# An antibody Fv against a DnaA N-terminal domain

The surface this antibody covers is mostly helical, with a patch of methionine, tryptophan and phenylalanine flanked by charged side chains and a short stretch of strand. It belongs to a DnaA N-terminal domain-containing protein from Actinomycetota.

Target sequence: MGLDLLTLKAQWNDVLDCLERKDRIAWMAFFDARLASFDGTVLFLDYSDARKFGSSHEYQQARISHLTALKESMTEVLGENIEIQEIA

Starting Fv: VH: QVQLVQSGAEVKKPGASVKVSCKASGYTFTSYTYHWVRQAPGQGLEWMGYISFGEERIKYNEKFKGKATMTSDTSASTAYMELSSLRSDDTAVYYCARSLKSPMYLDYWGQGTTVTVSS VL: DIVMTQSPSTLSASVGDRVTITCKASQSIEKFLAWYQQKPGKAPKLLISDASSLESGVPSRFSGSGSGTEFTLTISSLQPDDFATYFCQQNYSSPYTFGQGTKLEIK

Co-folded model of the target and the binder:
């Protein structure tokens, strides 16, 4: 059975729970993303409606360093290697 | 202008259920996370869980799984919490509060809904 | 669950006094701590986020400090409006637990 966007959305809570346990700061950076699309290899995240860093917790320096923790959490929960890109 | 207005006080018998509403106004409803917090008479505050949006996400405090059910109607800018199989020790004030999606500091609170469970 | 322990449970003080309320976490919560004020019959009000960030509209006599496991809320000169119950809450890991509260009473 191939992985699709609906399945990703259904399991996204589990991915975020895994991420919270693994890396709290990464979890904060990705918590408010919408899952915009999935082409079978790349998941596109949408932050256009999100309140990124709406408090003194600003994570300006290292979105790329947070991607590793997210990818590890996705692999752990979904069993698939998925690439992540952001749309604005 | 930001407001969270909760439904009115409820008196229930043991075994019944109750659904508390929390209507938001003055801002975009789905830009925030909505929490439920209970306060038993003369007691402190207990975090019950949240419902968040974007990808809808519901997180329960394990203590309240099976007791509380959180839902929403985004077209009505309203969050709900239903309590089932009420017992006398469910008597409390139930608050809704909002936060940013992260971090989750509760910056605006509803006025509270008193639920009284008595025979 | 992370246990938040406040001290003292009740504090009696006079207008003009400097008071300090302590909140201790059972494990490090870094700086992910908030302070709330609650008056009888009212909902809590957020005073401080991120351990030390004063919320808009909160008087400057309120301040917070700490990180890791120990945190303080300080009121530098008590006013009549400050007699209330104060709660800390951790926002580090769910469930996002509150301290048991500190009731600040007029002496």
């Amino acid at each position: 059975m191939g992985l699709d966007l609906l399945t990703l959305k259904a399991q996204w809570n589990d991915v975020l729970d895994c991420l919270e346990r693994k890396d709290r700061i990464a979890w904060m950076a990705f918590f408010d993303a919408r899952l915009a699309s999935f082409d079978g290899t790349v998941l596109f995240l949408d932050y256009s409606d999100a309140r990124k860093f709406g408090s003194s917790h600003e994570y300006q320096q290292a979105r790329i360093s947070h991607l590793t923790a997210l990818k590890e959490s996705m692999t752990e929960v979904l069993g698939e290697n998925i690439e992540i890109q952001e749309i604005a | 202008q930001v407001q969270l207005v909760q439904s009115g006080a409820e008196v229930k018998k043991p075994g019944a259920s109750v659904k508390v509403s929390c209507k938001a106004s003055g801002y975009t409803f789905t830009s925030y996370t909505y929490h439920w917090v209970r306060q038993a008479p003369g007691q402190g505050l207990e975090w019950m869980g949240y419902i968040s949006f974007g990808e809808e996400r519901i997180k329960y405090n394990e203590k309240f799984k099976g007791k509380a059910t959180m839902t929403s109607d985004t077209s009505a800018s309203t969050a709900y919490m239903e309590l089932s199989s009420l017992r006398s020790d469910d008597t409390a004030v139930y608050y809704c509060a909002r936060s940013l999606k992260s971090p989750m500091y509760l910056d605006y609170w509803g006025q509270g809904t008193t639920v009284t469970v008595s025979s | 669950d992370i246990v938040m322990t406040q001290s003292p449970s009740t504090l009696s003080a006079s207008v003009g006094d400097r008071v300090t309320i302590t909140c201790k976490a059972s494990q490090s919560i870094e700086k992910f701590l908030a302070w709330y004020q609650q008056k009888p019959g009212k909902a809590p009000k957020l005073l401080i986020s991120d351990a030390s960030s004063l919320e808009s509209g909160v008087p400057s006599r309120f301040s917070g400090s700490g990180s890791g496991t120990e945190f303080t809320l300080t009121i530098s000169s008590l006013q009549p409006d400050d007699f209330a119950t104060y709660f800390c809450q951790q926002n580090y890991s769910s469930p996002y637990t509150f301290g048991q509260g500190t009731k600040l009473e007029i002496k």

Every structure and change in binding here is a computational prediction, and none is an experimental observation. Binder residues carry H: or L: for the heavy or light chain, target residues have no prefix, and numbering is sequential along each chain. Each round is compared with the parent sequence, meaning the best design up to that point.

## Round 1: L:N91L

L:N91, in CDR-L3, hydrogen bonds to R24 through its backbone. In the prediction, the L:N91L mutant looks like a wash, so the parent sequence stays. Leucine makes the same bond, probably because a main-chain contact asks little of the side chain.

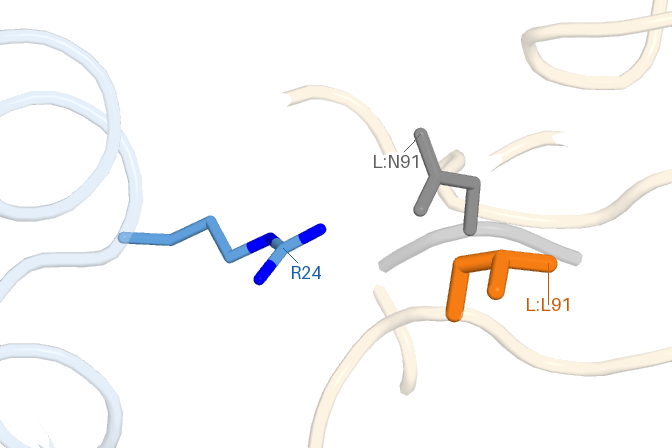
L:N91L beside R24, with the old side chain in gray, the new one in orange and the target in blue. These views use one predicted model apiece and draw its polar contacts as dashes; only those that persist from model to model count as bonds in the text.

## Round 2: H:R57L + L:F32N

H:R57, in CDR-H2, lies against N13, L16 and F31 and forms a salt bridge with D17, while L:F32, in CDR-L1, covers R24 and M28. The binder bearing both replacements is predicted to underperform the parent sequence and is dropped. It has no reliable pose to inspect. Losing either the charge pair or the aromatic packing could be responsible.

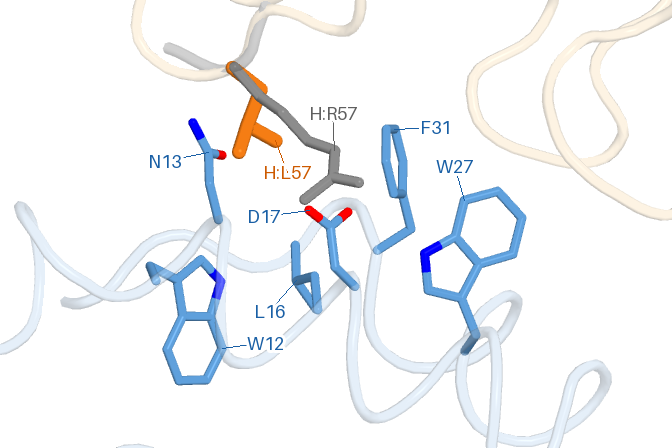
H:R57L, laid onto the earlier design's pose, near N13, L16, D17 and F31.

## Round 3: L:D50Q + L:S93N

L:D50, in CDR-L2, has no consistent partner on the target, and L:S93, in CDR-L3, only grazes E20. Relative to the parent sequence, the pair makes the modelled interaction neither stronger nor weaker, and is not kept. L:Q50 remains unengaged, and L:N93 hydrogen bonds to the E20 backbone, which may do little more than replace a bond to water.

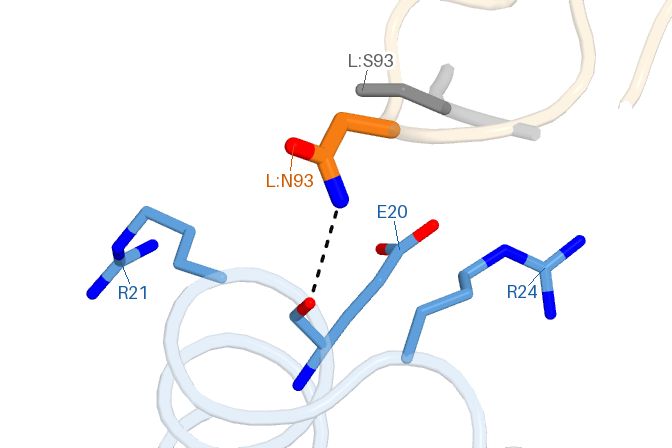
L:S93N with E20, R21 and R24.

## Round 4: H:G54D + H:L100I

H:G54, in CDR-H2, brushes R34, and H:L100, in CDR-H3, rests on R51. This mutant looks like a draw in the model, and the parent sequence stands.

H:D54 forms a salt bridge with R34, and H:I100 reaches F53 as well as R51. CDR-H2 gains other contacts, but H:S52 leaves F31, and H:E55 loses K9 and its bond to the L35 backbone. The gains and losses plausibly cancel.

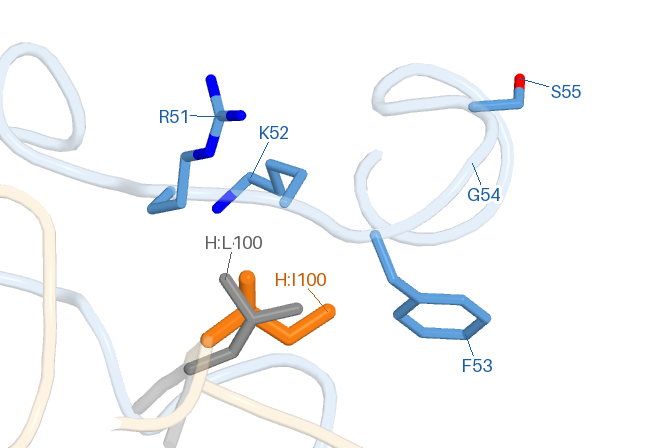
H:L100I with R51, K52 and F53.

## Round 5: H:S31D + L:Y92R

H:S31, in CDR-H1, just reaches D49. L:Y92, in CDR-L3, lies against R24 and bonds to it through its own backbone. The binder bearing this pair is predicted to outperform the parent sequence, and both replacements carry forward.

L:R92 keeps the R24 contacts and adds hydrogen bonds to the backbone of E20 and R21, whose carbonyls are natural partners for arginine. H:D31 only skims K52, while H:P103 comes off M28 and H:M104 off F31. The arginine is the more visible change, but this round cannot divide the credit.

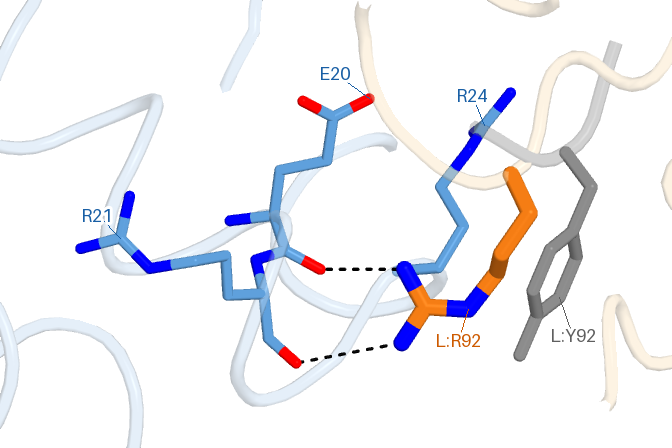
L:Y92R with E20, R21 and R24.

## Round 6: H:S102Y + L:R92Q

H:S102, in CDR-H3, sits on M28, and L:R92 engages E20, R21 and R24. Relative to the parent sequence, these replacements make the predicted interaction far weaker, and both are discarded. No dependable pose emerges. Tyrosine may be too large for the space beside M28, and glutamine may not reproduce the arginine's bonds, but neither effect is isolated.

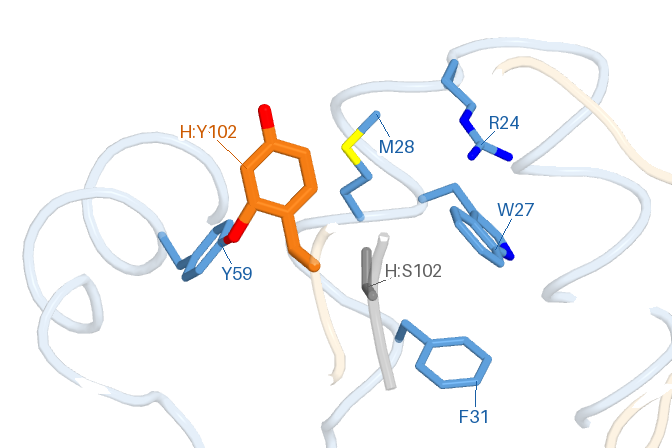
H:S102Y among R24, W27, M28 and F31.

## Round 7: H:K101S + L:F32I

H:K101, in CDR-H3, leans on D32, and L:F32 lies over R24 and M28. Honestly, this mutant looks like a long step backward in the prediction, and it is dropped. Its placement is too uncertain to read contacts from. Serine offers less packing surface than lysine, and a β-branched isoleucine may fit poorly where a flat ring sat, so either could contribute.

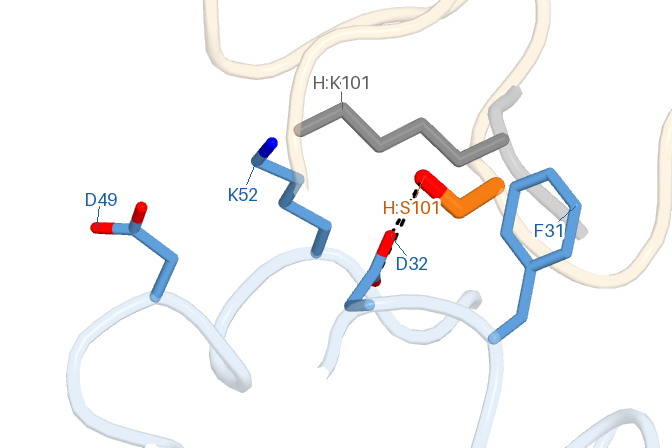
H:K101S with F31, D32, D49 and K52.

## Round 8: H:S52F + L:Y96V

H:S52, in CDR-H2, touches F31, and L:Y96, in CDR-L3, hydrogen bonds to E20. The binder bearing both is computed to underperform the parent sequence, which stays.

H:F52 contacts F31 and D32, but L:V96 has no lasting contact, and H:E55 loses K9 and its bond to the L35 backbone. Valine cannot replace the tyrosine hydroxyl, and the new ring may displace CDR-H2.

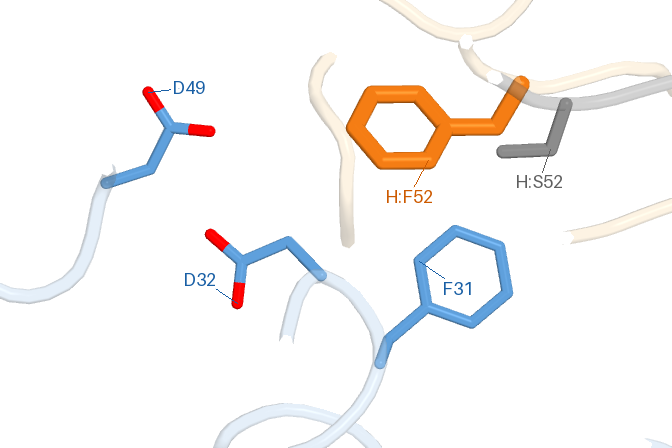
H:S52F with F31, D32 and D49.

## Round 9: L:Y96R

Here L:Y96, with its hydrogen bond to E20, is replaced alone. Relative to the parent sequence, L:Y96R makes the modelled interaction weaker, so tyrosine is retained.

The arginine does form a salt bridge with E20, but it also brings positive charge close to R24. L:N91 loses a hydrogen bond to R24, and H:E55 loses its packing on R34 and L35, although H:M104 regains F31. Repulsion and disturbed neighbours probably outweigh the new charge pair.

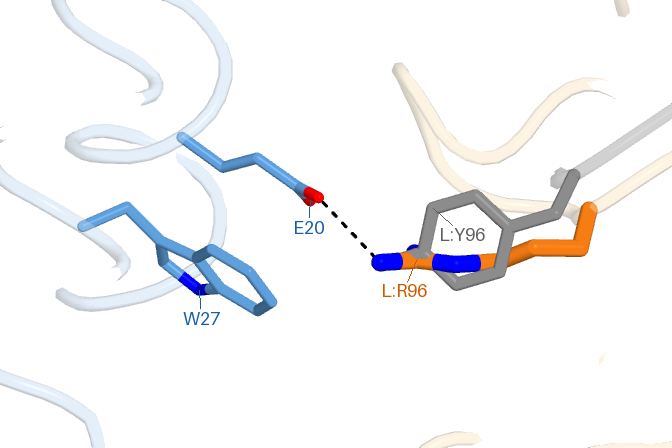
L:Y96R with E20 and W27.

## Round 10: H:E55D + L:R92Y

H:E55, in CDR-H2, lies along K9, R34 and L35, pairing with the K9 charge and bonding to the L35 backbone. L:R92 holds R24 and the backbone of E20 and R21. The mutant looks like a major setback in the model and is set aside.

There is no trustworthy pose. Since the starting design accommodates L:Y92, suspicion falls on the aspartate, which may be a methylene too short to reach the glutamate's partners.

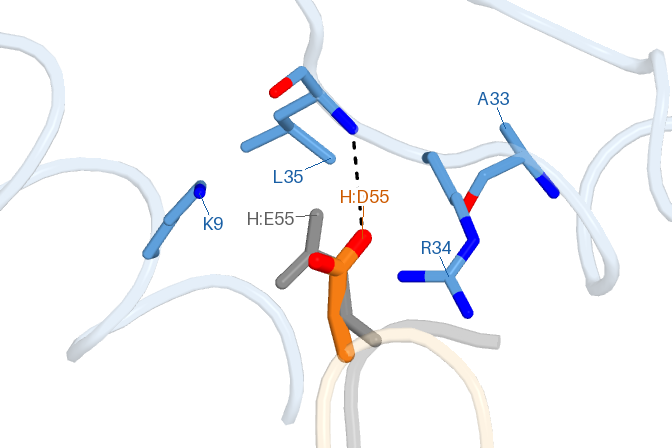
H:E55D with K9, A33, R34 and L35.

## Round 11: H:S102V + L:F32L

H:S102 and L:F32 both touch M28, and the latter also covers R24. The binder bearing these replacements is predicted to perform like the parent sequence, so neither is adopted.

H:V102 contacts W27, M28, F31 and F53, and H:K101 gains a salt bridge with D32. However, L:L32 keeps only R24, and L:R92 loses its hold on that residue. Better hydrophobic packing by the heavy chain may be offset by a looser light chain.

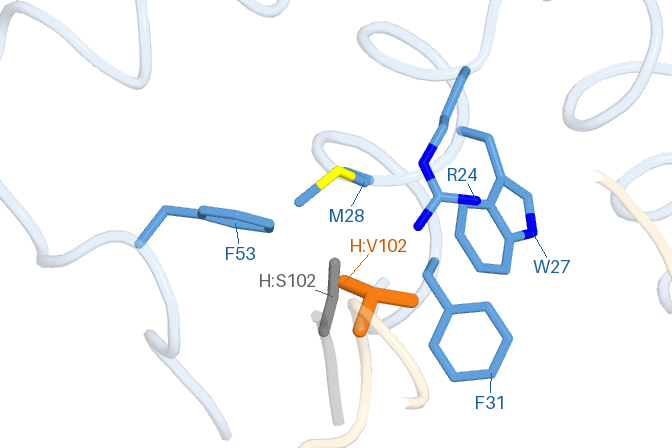
H:S102V among W27, M28, F31 and F53.

## Round 12: H:S102P + L:S93L

H:S102 rests on M28, while L:S93 scarcely meets E20. Relative to the parent sequence, the pair makes the predicted interaction stronger, and both carry forward.

H:P102 packs against M28 and F53, L:L93 lies along E20 and R21, and the L:S94 backbone gains a bond to E20. Proline may stiffen CDR-H3 while presenting a small nonpolar face, and leucine can cover the aliphatic stems of charged residues. Either could drive the gain, which comes even though H:E55 loses K9 and its L35 backbone bond.

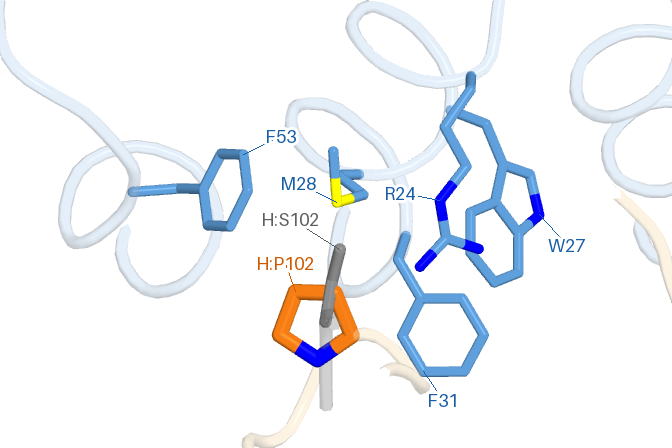
H:S102P among W27, M28, F31 and F53.

## Round 13: H:P103V + L:L93K

H:P103, in CDR-H3, now lies against W27 and F31, with its backbone bonded to R24. L:L93 covers E20 and R21. In the prediction this mutant looks like a wash, and it is not kept.

H:V103 only brushes M28, L:K93 retains just R21, and L:F32 comes off I25. In exchange, H:M104 reaches W27, H:K101 reaches F31 and H:E55 recovers its L35 bond, which may even the balance.

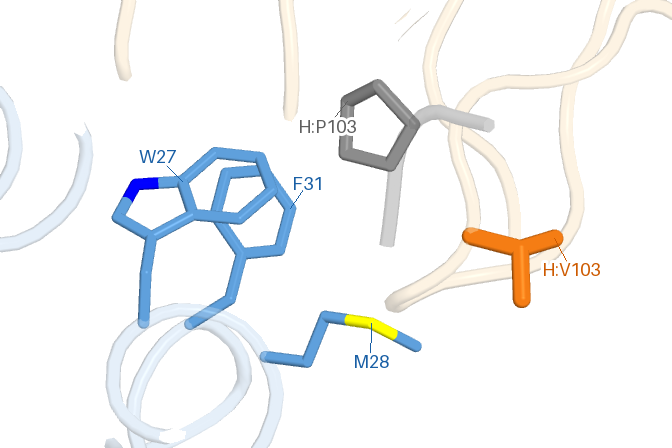
H:P103V with W27, M28 and F31.

## Round 14: H:P103L

The same proline, touching R24, W27 and F31, is now replaced alone. The binder bearing H:P103L is predicted to outperform the parent sequence and takes its place.

Leucine makes only glancing contact with M28, so its own contacts do not explain the result. Elsewhere, H:M104 settles on W27, and H:E55 regains the K9 salt bridge and the L35 backbone bond. The benefit is probably indirect, perhaps a change in loop shape that seats the heavy chain better.

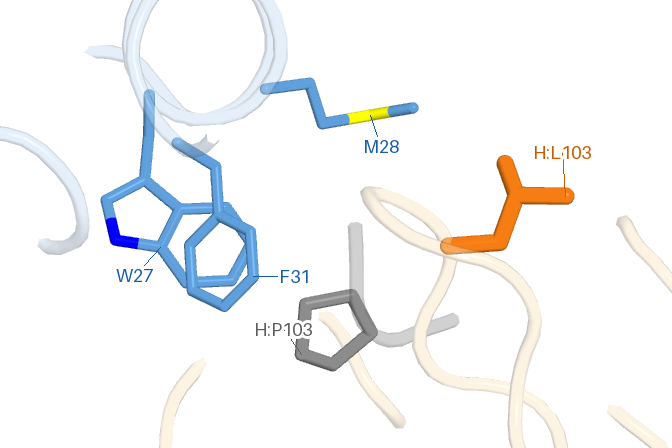
H:P103L with W27, M28 and F31.

## Round 15: H:K101P + L:N91D

H:K101 rests on D32, and L:N91 bonds to R24 through both backbone and side chain. Relative to the parent sequence, the pair leaves the computed interaction about as strong, and is not adopted.

H:P101 touches F31 as well as D32, and L:D91 keeps the backbone bond while forming a salt bridge with R24. The cost of stripping water from a carboxylate may absorb what the new contacts offer.

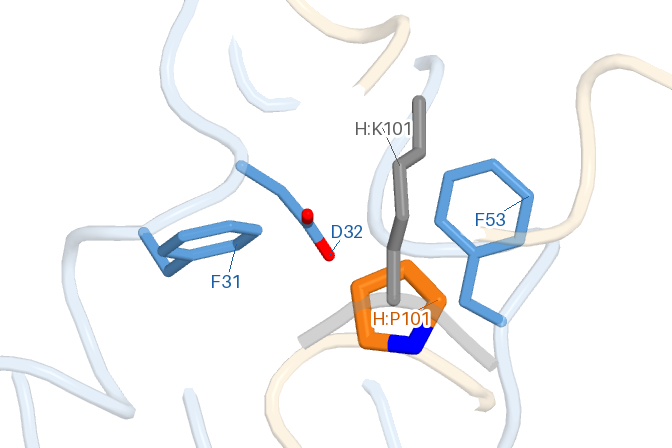
H:K101P with F31, D32 and F53.

## Round 16: L:R92Y

L:R92 contacts R24 and bonds to the backbone of E20 and R21. The L:R92Y mutant looks level with the parent sequence in the model, so arginine stays.

Tyrosine keeps the packing and backbone bond with R24 and gives up the rest, which suggests that the arginine's extra bonds are dispensable here. It also points further toward H:E55D as the trouble in round 10, although the backgrounds differ.

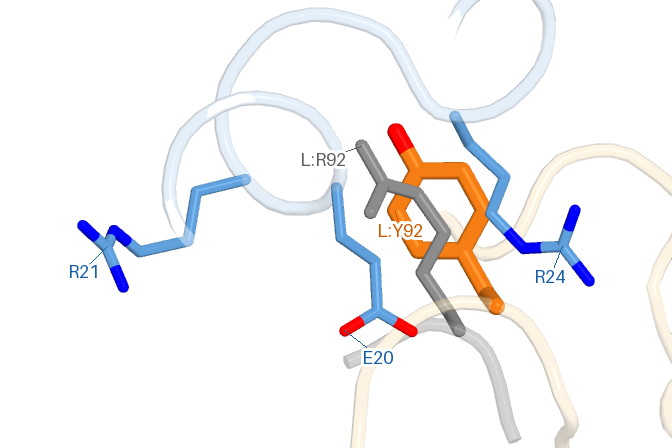
L:R92Y with E20, R21 and R24.

## The resulting design and what the target wants

The best design is the one from round 14, carrying H:S31D + H:S102P + H:P103L + L:Y92R + L:S93L. It is predicted to bind far better than the start, with moderate confidence in the modelled interface.

Final Fv: VH: QVQLVQSGAEVKKPGASVKVSCKASGYTFTDYTYHWVRQAPGQGLEWMGYISFGEERIKYNEKFKGKATMTSDTSASTAYMELSSLRSDDTAVYYCARSLKPLMYLDYWGQGTTVTVSS VL: DIVMTQSPSTLSASVGDRVTITCKASQSIEKFLAWYQQKPGKAPKLLISDASSLESGVPSRFSGSGSGTEFTLTISSLQPDDFATYFCQQNRLSPYTFGQGTKLEIK

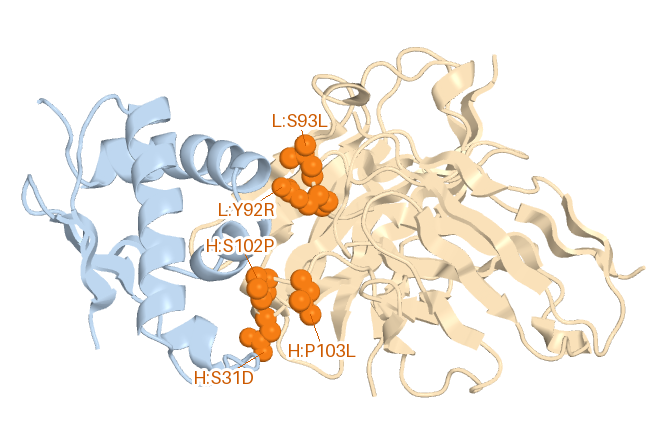
The whole final complex, with the target in pale blue, the binder in pale orange and side chains that differ from the start as orange spheres.

Over W27, M28 and F31, the predictions favor nonpolar cover: compact H:P102, flexible H:M104, and the rings of H:Y50 and L:F32. Leucine is favored over proline at H:103 despite having little contact, and it is the only gain traced to a single replacement.

At the charged margins, the favored CDR-H2 has long side chains of complementary charge. H:E55 reaches K9 and the L35 backbone, H:K59 pairs with D17, and H:R57 lies across N13, L16 and F31. Around E20, R21 and R24, the favored CDR-L3 combines backbone bonds from L:91 and L:92, arginine or tyrosine at L:92, leucine at L:93 and the neutral hydrogen bond donor L:Y96.

The predictions argue most directly against arginine at L:96, close to R24. With less certainty, because the replacements come in pairs, they disfavor shortening H:E55, removing H:R57, large rings at H:52 or H:102, serine at H:101, valine at L:96, and asparagine or isoleucine at L:32. An added salt bridge or hydrogen bond is no guarantee of better predicted binding on this surface, so each is best judged together with what happens to the neighbouring contacts.